# A minibinder for a Planctomycetota chalcone-flavanone isomerase

The target was chalcone-flavanone isomerase from Planctomycetota, or possibly one domain of it.

Target sequence: MLRRVLLCFFMFASIASTVHAEMGSQLKIGEQVLQLNGAGVRTKTFVQIYESGLYLQTPTQNAKAVLDGDELMAIRVRITSGFVNRASLVASLQEGLAQSTNGKPETLARETEQLQQALRDEVKKNDVFDFVYVPNKGLHVLKNGKVQGMIPGLAFKQALFGVWLSDSPVDKELRQAMLAGKHSSY

Starting binder: QDPDERFDRAEFHRQFERFLRANGIDESYLDRYADSLFDLMDPDGDGTISRARLLEAFRIFLRWYRRRQQ

Backbone model:
């Protein structure tokens, strides 16, 4: 199959396996290029509700290195279901943050409020969110490529990325997929 | 049936139980999935869902259940 197997790529059995997450192999931030470390789908009650991918400069399977790293990295989330709206997305992130802060979400209450403001617009199927951590600056929230806000501090990035990558993740199979530690060909 | 009828969580549970019985499916699935199916159909958290959403929840469950039987 030609590498340009864009919309017609779905004729191969291997493409069915690789297209489930539909994440691009690279994410460009300014002049820097991040590589897809792994991607998977979030399933809730038998329905795929979004897909997410982890983008790093250097591949790794080490969750702690990612969570603690003060370096350029990103998580991309693409909404795949009409059952997700703003309220349900915000609620699920707040629940995940309560877990990733070991029951101390008040220590990041200001940052959590900033995240909610960055997610103020309606959420619909096929919206793409990029959570981009920039070292020494903080977490940038992008929606469909447009910056929605910035939340300073490594601690909040650790908590937010911990929703997917901590030892108590929202979805264990998704965590394993995001930590695959190799470049994917989507 | 009234297409404008709304179902709260308790009524959804009763309807799902009837659905399971009508299809010969073990009632243990009620305790396992009724709340998560209701929550899926009520993303705004209004506490009620439409009849269309209720039927969609049953379709989602039945499709999943049939795949497990293969």
């Amino acid at each position: 199959m030609l590498r340009r197997v864009l919309l017609c790529f779905f004729m191969f059995a291997s493409i069915a396996s690789t297209v489930h997450a539909e994440m691009g192999s690279q994410l460009k931030i300014g002049e820097q290029v991040l590589q897809l470390n792994g991607a998977g789908v979030r399933t809730k009650t038998f329905v795929q509700i979004y897909e997410s991918g982890l983008y790093l400069q250097t591949p790794t399977q080490n969750a702690k290195a990612v969570l603690d790293g003060d370096e350029l990295m990103a998580i991309r989330v693409r909404i795949t279901s009409g059952f997700v709206n703003r309220a349900s997305l915000v609620a699920s992130l707040q629940e995940g943050l309560a877990q990733s802060t070991n029951g101390k979400p008040e220590t990041l209450a200001r940052e959590t409020e900033q995240l909610q403001q960055a997610l103020r617009d309606e959420v619909k199927k096929n919206d793409v969110f990029d959570f981009v951590y920039v070292p020494n600056k903080g977490l940038h929230v992008l929606k469909n490529g447009k910056v929605q806000g910035m939340i300073p501090g490594l601690a909040f990035k650790q908590a937010l990325f911990g929703v997917w990558l901590s030892d108590s993740p929202v979805d264990k199979e998704l965590r394993q997929a995001m930590l695959a530690g190799k470049h994917s060909s989507y | 049936q009234d297409p404008d009828e709304r179902f709260d969580r308790a009524e959804f549970h009763r309807q799902f139980e009837r659905f399971l019985r009508a299809n010969g499916i073990d009632e243990s699935y009620l305790d396992r999935y009724a709340d998560s199916l209701f929550d899926l159909m009520d993303p705004d958290g209004d506490g009620t869902i439409s009849r269309a959403r209720l039927l969609e929840a049953f379709r989602i469950f039945l499709r999943w259940y049939r795949r497990r039987q293969q």

All structures and effects described here were computed from predicted interfaces, and none was measured.

## The binder's loop and helix 2

The first step changed D to N at position 44, a binder loop residue that hydrogen-bonded to target N85. Against the parent, meaning the best design so far, the mutant looked like a wash in the prediction and was not kept. N44 made the same hydrogen bond, suggesting that it did not need a negative charge.

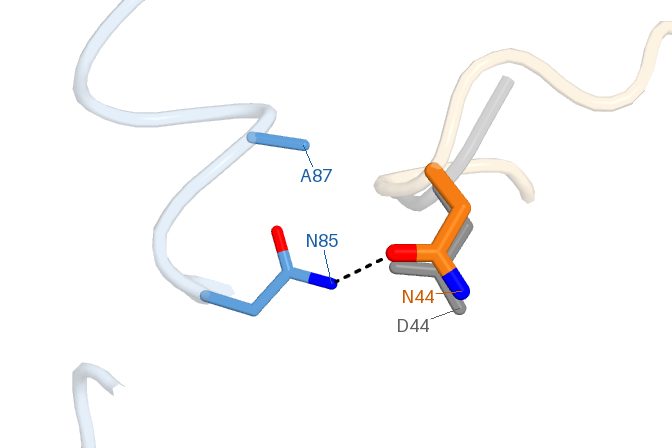
D to N at binder position 44 near target N85 and A87, with the old side chain gray, the new one orange and target residues blue. Dashes in these pictures mark polar contacts in a single prediction; the text goes by what most predictions agree on, which may be fewer bonds.

The second step paired L to I at position 37, in helix 2, with E to S at position 56, in helix 3. L37 had rested on target T45, and E56 on target F83. Introducing the pair was predicted to lower binding, and the parent stayed. The variant could not be placed reliably on the target, and neither mutation could be blamed alone.

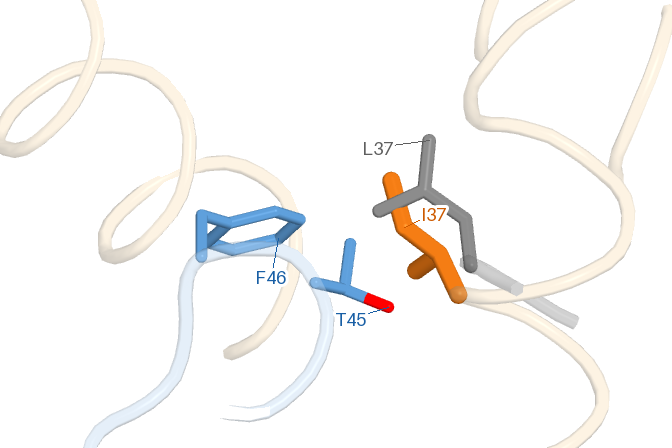
L to I at binder position 37, with target T45 and F46.

Next came L to H at position 37 with P to H at position 43. The leucine had touched target T45, and the loop proline target N85. The computed effect on binding was negative, so both were dropped. With no dependable model of the complex, it was unclear whether one polar ring or both had fitted poorly.

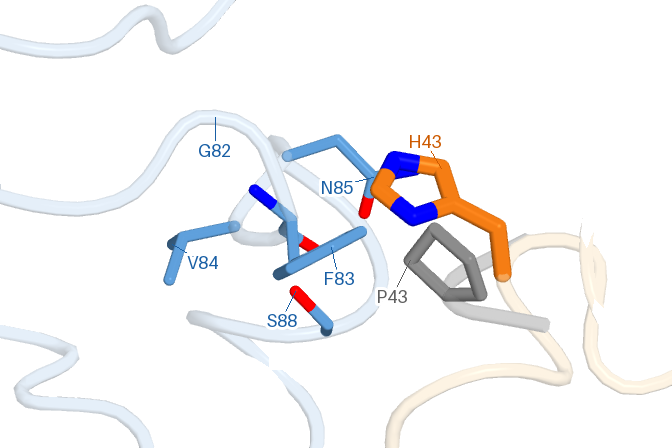
P to H at binder position 43, with target G82, F83, V84, N85 and S88.

The fourth step made two mutations in helix 2, Y to F at position 33 and M to I at position 41. Y33 had lain against target F46, and M41 against target F83. Predicted affinity increased, and this variant became the parent. F33 touched target T45 as well as F46, while I41 stayed on F83. Binder S36 and L37 stopped packing on T45, and binder I60 left target V47. Removing a hydroxyl or stiffening a flexible side chain may have suited these greasy surfaces, but the contributions could not be separated.

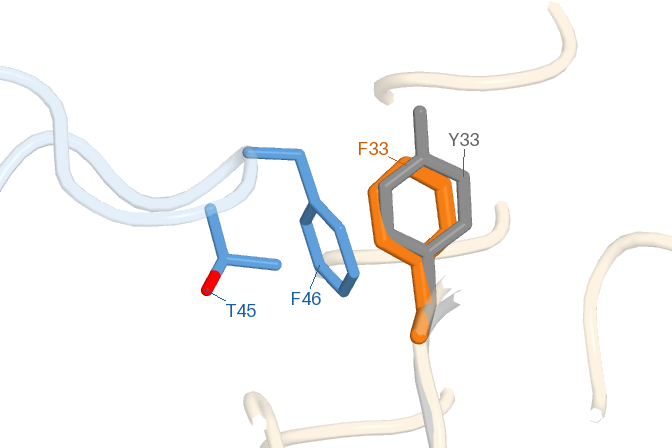
Y to F at binder position 33, with target T45 and F46 and the old binder overlaid on the new pose.

Then came L to A at position 37, where the leucine now leaned on target F46. The modeled complex suggested much tighter binding, and the mutation was carried forward. A37 still touched F46, and binder L40 gained a contact with target I49. Probably the leucine had been too bulky, and a lone methyl group let helix 2 settle more snugly.

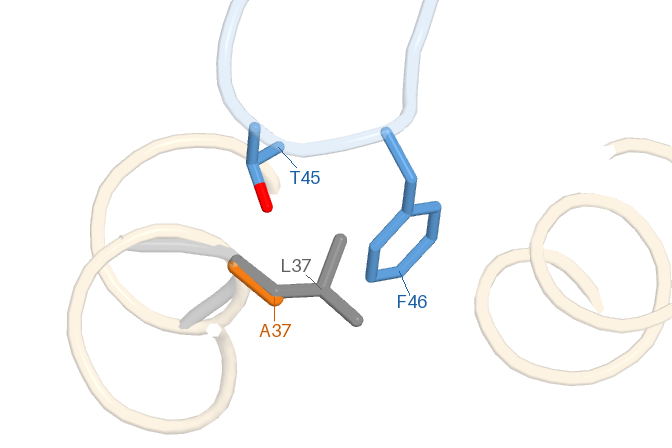
L to A at binder position 37, with target T45 and F46 and the old binder overlaid on the new pose.

The sixth step combined F to Q at position 16 with L to M at position 40. F16, in helix 1, had only grazed target F46, whereas L40, in helix 2, had nestled among target T45, V47, I49 and F83. The pair greatly weakened predicted affinity and was discarded. No trustworthy pose emerged. Glutamine might have disturbed the binder's core, or methionine might have filled the hydrophobic patch less well.

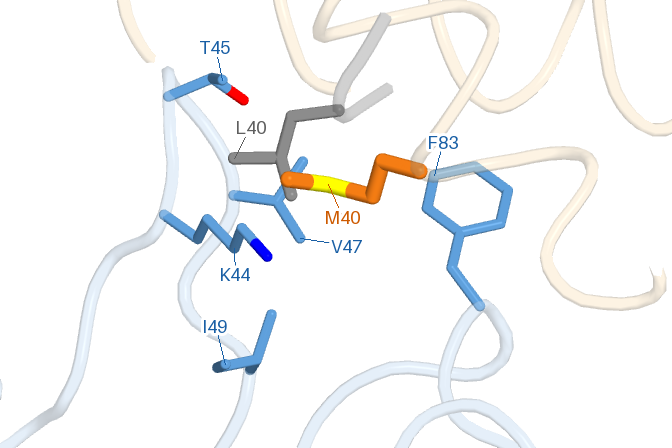
L to M at binder position 40, with target K44, T45, V47, I49 and F83.

Back in the loop, the mutation was P to G at position 43, where proline had sat against target N85. This looked like an improvement in the model and joined the parent. G43 hydrogen-bonded to N85 through its backbone. Unlike proline, glycine has an amide hydrogen and great torsional freedom, and either could have helped the loop meet the asparagine.

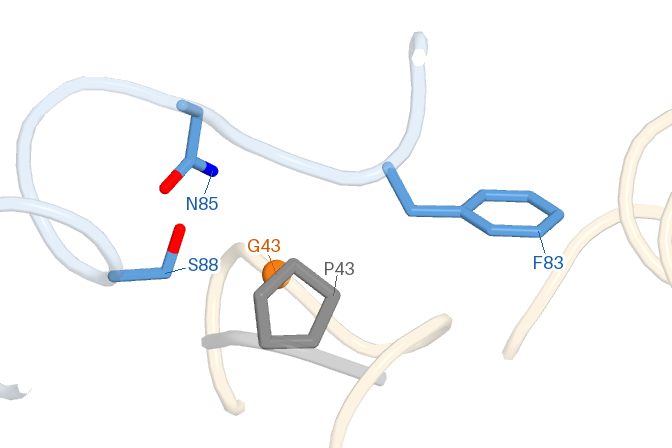
P to G at binder position 43, with target F83, N85 and S88.

## Helix 3 and the target's phenylalanines

The eighth step changed F to Q at position 61, in helix 3, where the ring had packed against target F46. Introducing glutamine was expected to lower binding sharply, so F61 stayed. The variant had no convincing placement on the target. A polar amide was probably a poor substitute for a broad nonpolar face.

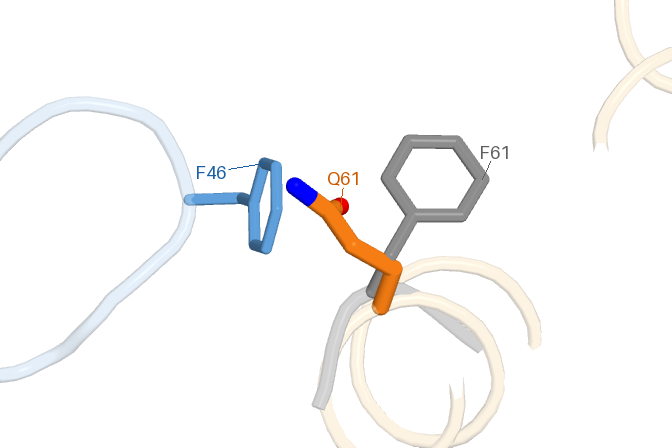
F to Q at binder position 61, with target F46 and the variant overlaid on the earlier design's pose.

Earlier in the same helix came R to K at position 53, whose arginine had lain against target F83. The predicted effect on binding was neutral, and the parent was unchanged. K53 also lay against F83, so arginine's guanidinium group appeared dispensable.

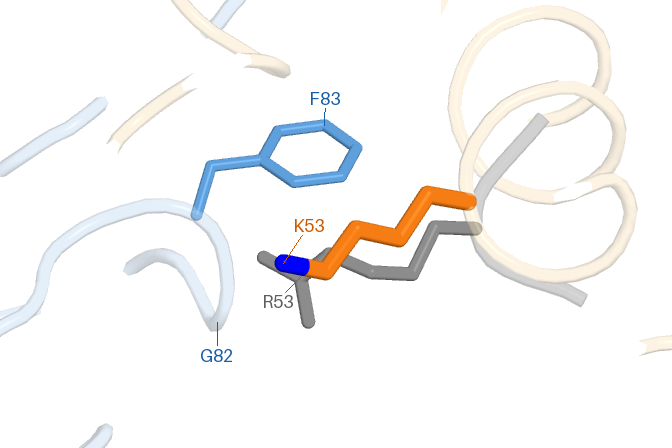
R to K at binder position 53, with target G82 and F83.

The tenth step tried F to V at position 61, again replacing the ring that met target F46. Computed affinity fell far below the parent's, and the mutation was rejected. The pose was again uncertain. Since valine is nonpolar, greasiness alone seemed insufficient, and the position probably needed phenylalanine's size or flat shape.

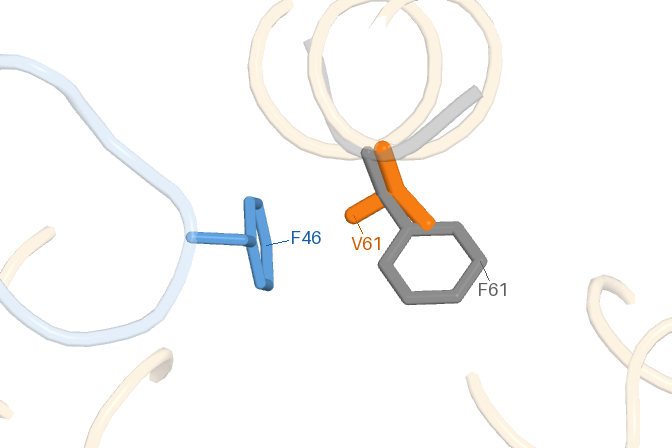
F to V at binder position 61, with target F46 and the variant overlaid on the earlier design's pose.

The same contact with target F46 was altered by F to E at position 61. The modeling suggested much looser binding, and F61 was retained. No reliable complex was obtained. Burying a charge is costly, but the simplest reading of glutamine, valine and glutamate together was that each lacked the ring, which might also have supported the binder's fold.

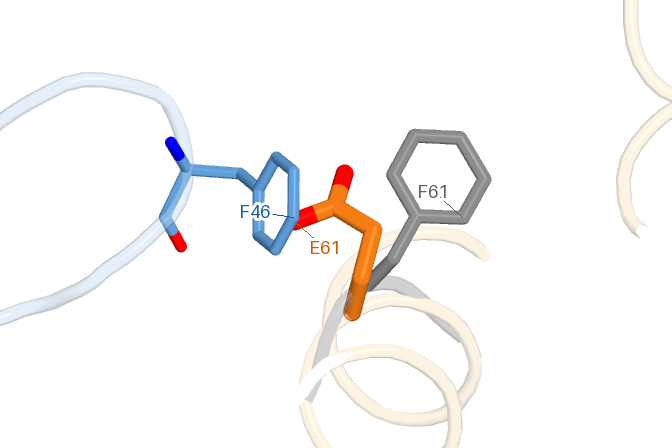
F to E at binder position 61, with target F46 and the variant overlaid on the earlier design's pose.

Next door came I to F at position 60, where isoleucine had touched target F46, V47 and F83. This greatly weakened predicted affinity and was not adopted. F60 kept those partners and added target S81, and binder F16 now packed on F46. However, binder S36 lost the hydrogen bond it had by then formed with target T45. The larger ring may have pushed the surfaces out of register, so extra contacts did not mean a better fit.

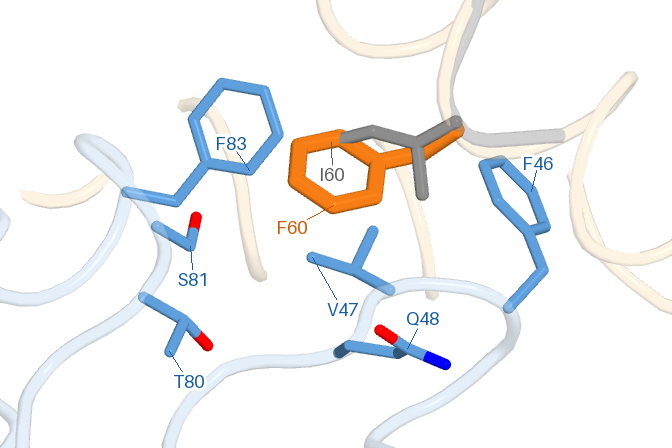
I to F at binder position 60, with target F46, V47, Q48, T80, S81 and F83 and the old binder overlaid on the new pose.

## Side chains across the loop and helices

The thirteenth step made G to T at position 43, where the glycine backbone had hydrogen-bonded to target N85. The mutant looked like a step backward in the prediction, and glycine stayed. T43 touched target F83, and the bond to N85 was gone. Threonine also has an amide hydrogen, so glycine's advantage over it and proline more likely lay in flexibility or small size.

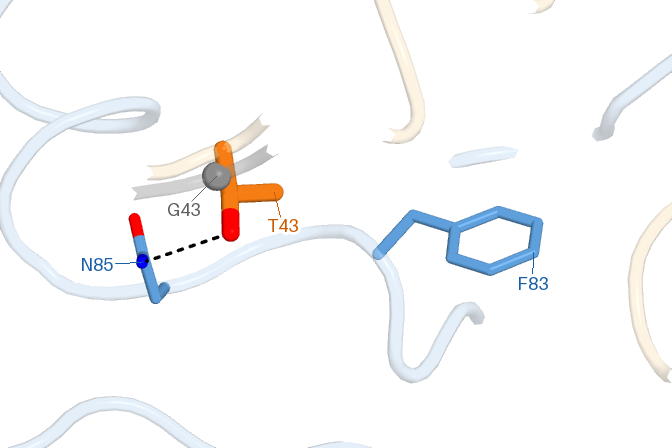
G to T at binder position 43, with target F83 and N85.

Near the end of helix 3 came R to Y at position 67, whose arginine had just brushed target Q48. Introducing tyrosine was predicted to leave binding intact, and the parent stood. Y67 found no consistent partner on the target, suggesting that this position lay too far out to matter much.

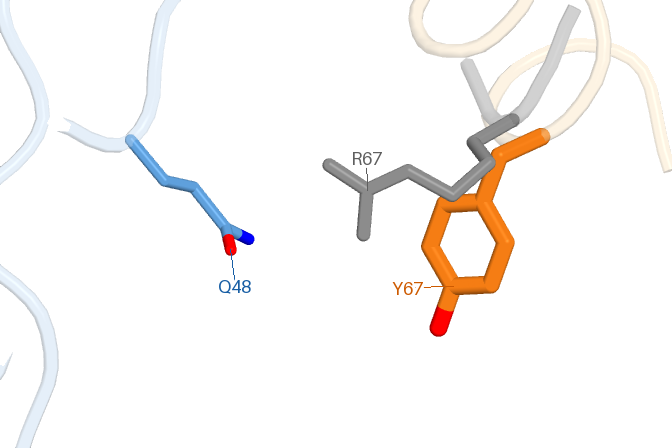
R to Y at binder position 67, with target Q48.

One helical turn back, the mutation was W to R at position 64, where tryptophan had rested on target F46. The computed effect on binding was neutral, so W64 remained. R64 still packed on F46 and also hydrogen-bonded to its backbone, while binder A57 gained a contact with F46. These additions may have offset the loss of the indole ring.

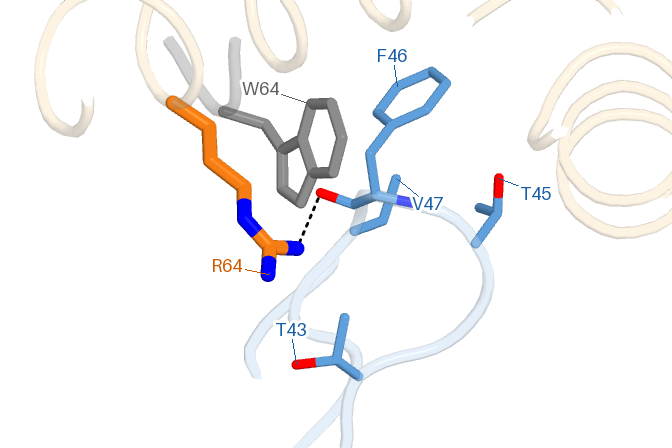
W to R at binder position 64, with target T43, T45, F46 and V47.

The sixteenth step reversed a charge with R to D at position 53, the arginine beside target F83. Predicted affinity roughly matched the parent's, and the mutation was set aside. D53 still touched F83. With arginine, lysine and aspartate all alike, neither charge nor length seemed important here.

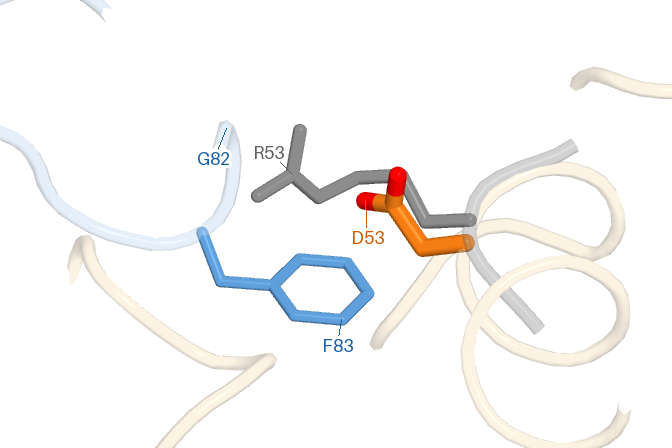
R to D at binder position 53, with target G82 and F83.

In helix 2 came A to V at position 37, where alanine had met target F46. The modeled complex suggested looser binding, and alanine was kept. V37 touched target T45 and F46, but binder S36 lost its hydrogen bond to T45 and binder L40 lost target I49. That I49 contact had arrived with alanine, supporting the idea that bulk at position 37 held the helix away.

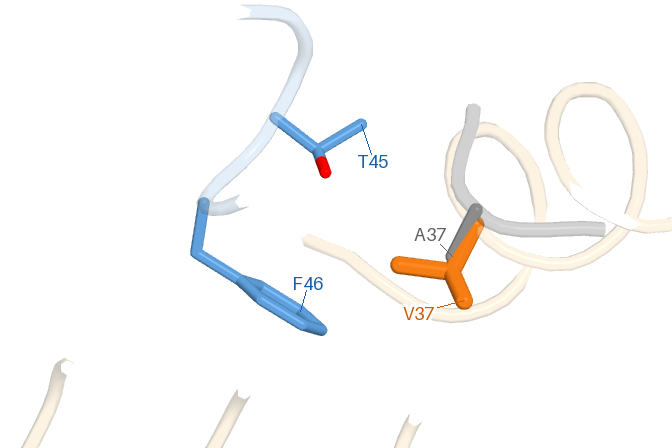
A to V at binder position 37, with target T45 and F46.

The eighteenth step changed D to P at position 44, the loop aspartate hydrogen-bonded to target N85. This left predicted affinity about as it was, and the parent was retained. P44 gave up the bond and packed on target A87 and S88. Either the new packing compensated, or the bond had contributed little.

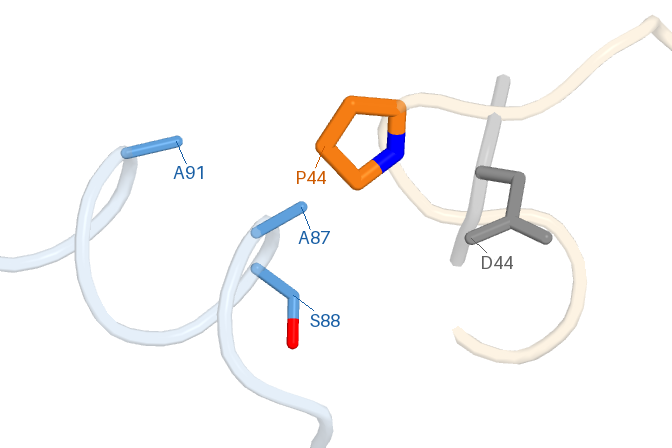
D to P at binder position 44, with target A87, S88 and A91 and the old binder overlaid on the new pose.

## What the target wants from a binder

The best design carried Y to F at position 33, L to A at position 37, M to I at position 41 and P to G at position 43. Its interface was modeled with confidence, and it was predicted to bind far better than the starting binder.

Final binder: QDPDERFDRAEFHRQFERFLRANGIDESYLDRFADSAFDLIDGDGDGTISRARLLEAFRIFLRWYRRRQQ

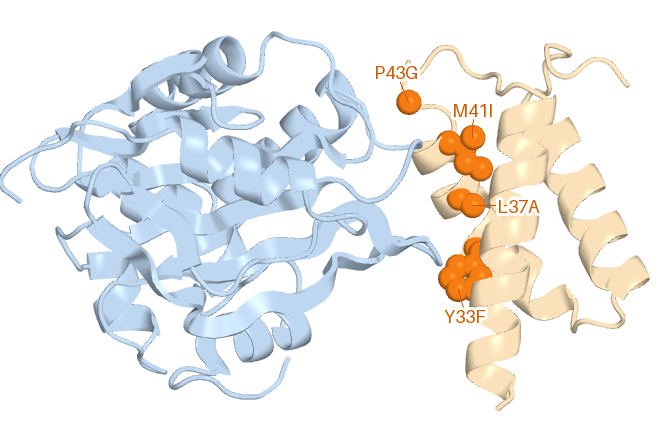
The whole final complex, with the target pale blue, the binder pale orange and side chains that differ from the start as orange spheres.

The predictions favored closely fitted nonpolar packing around target F46 and F83. On the binder, that meant an aromatic F61 against F46, a medium-sized aliphatic I60 spanning F46, V47 and F83, and a small alanine at position 37. The best design also placed L40 against target V47, I49 and F83, F33 against T45 and F46, and I41 against F83, although none of these three was tested alone.

Among polar contacts, the predictions favored designs that kept binder S36 hydrogen-bonded to target T45 and a flexible G43 bonded through its backbone to target N85. Binder positions 44, 53, 64 and 67 tolerated the substitutions tried, without a clear gain. The models argued against removing the ring at binder position 61, adding one at 60, going larger than alanine at 37, or stiffening the loop at 43.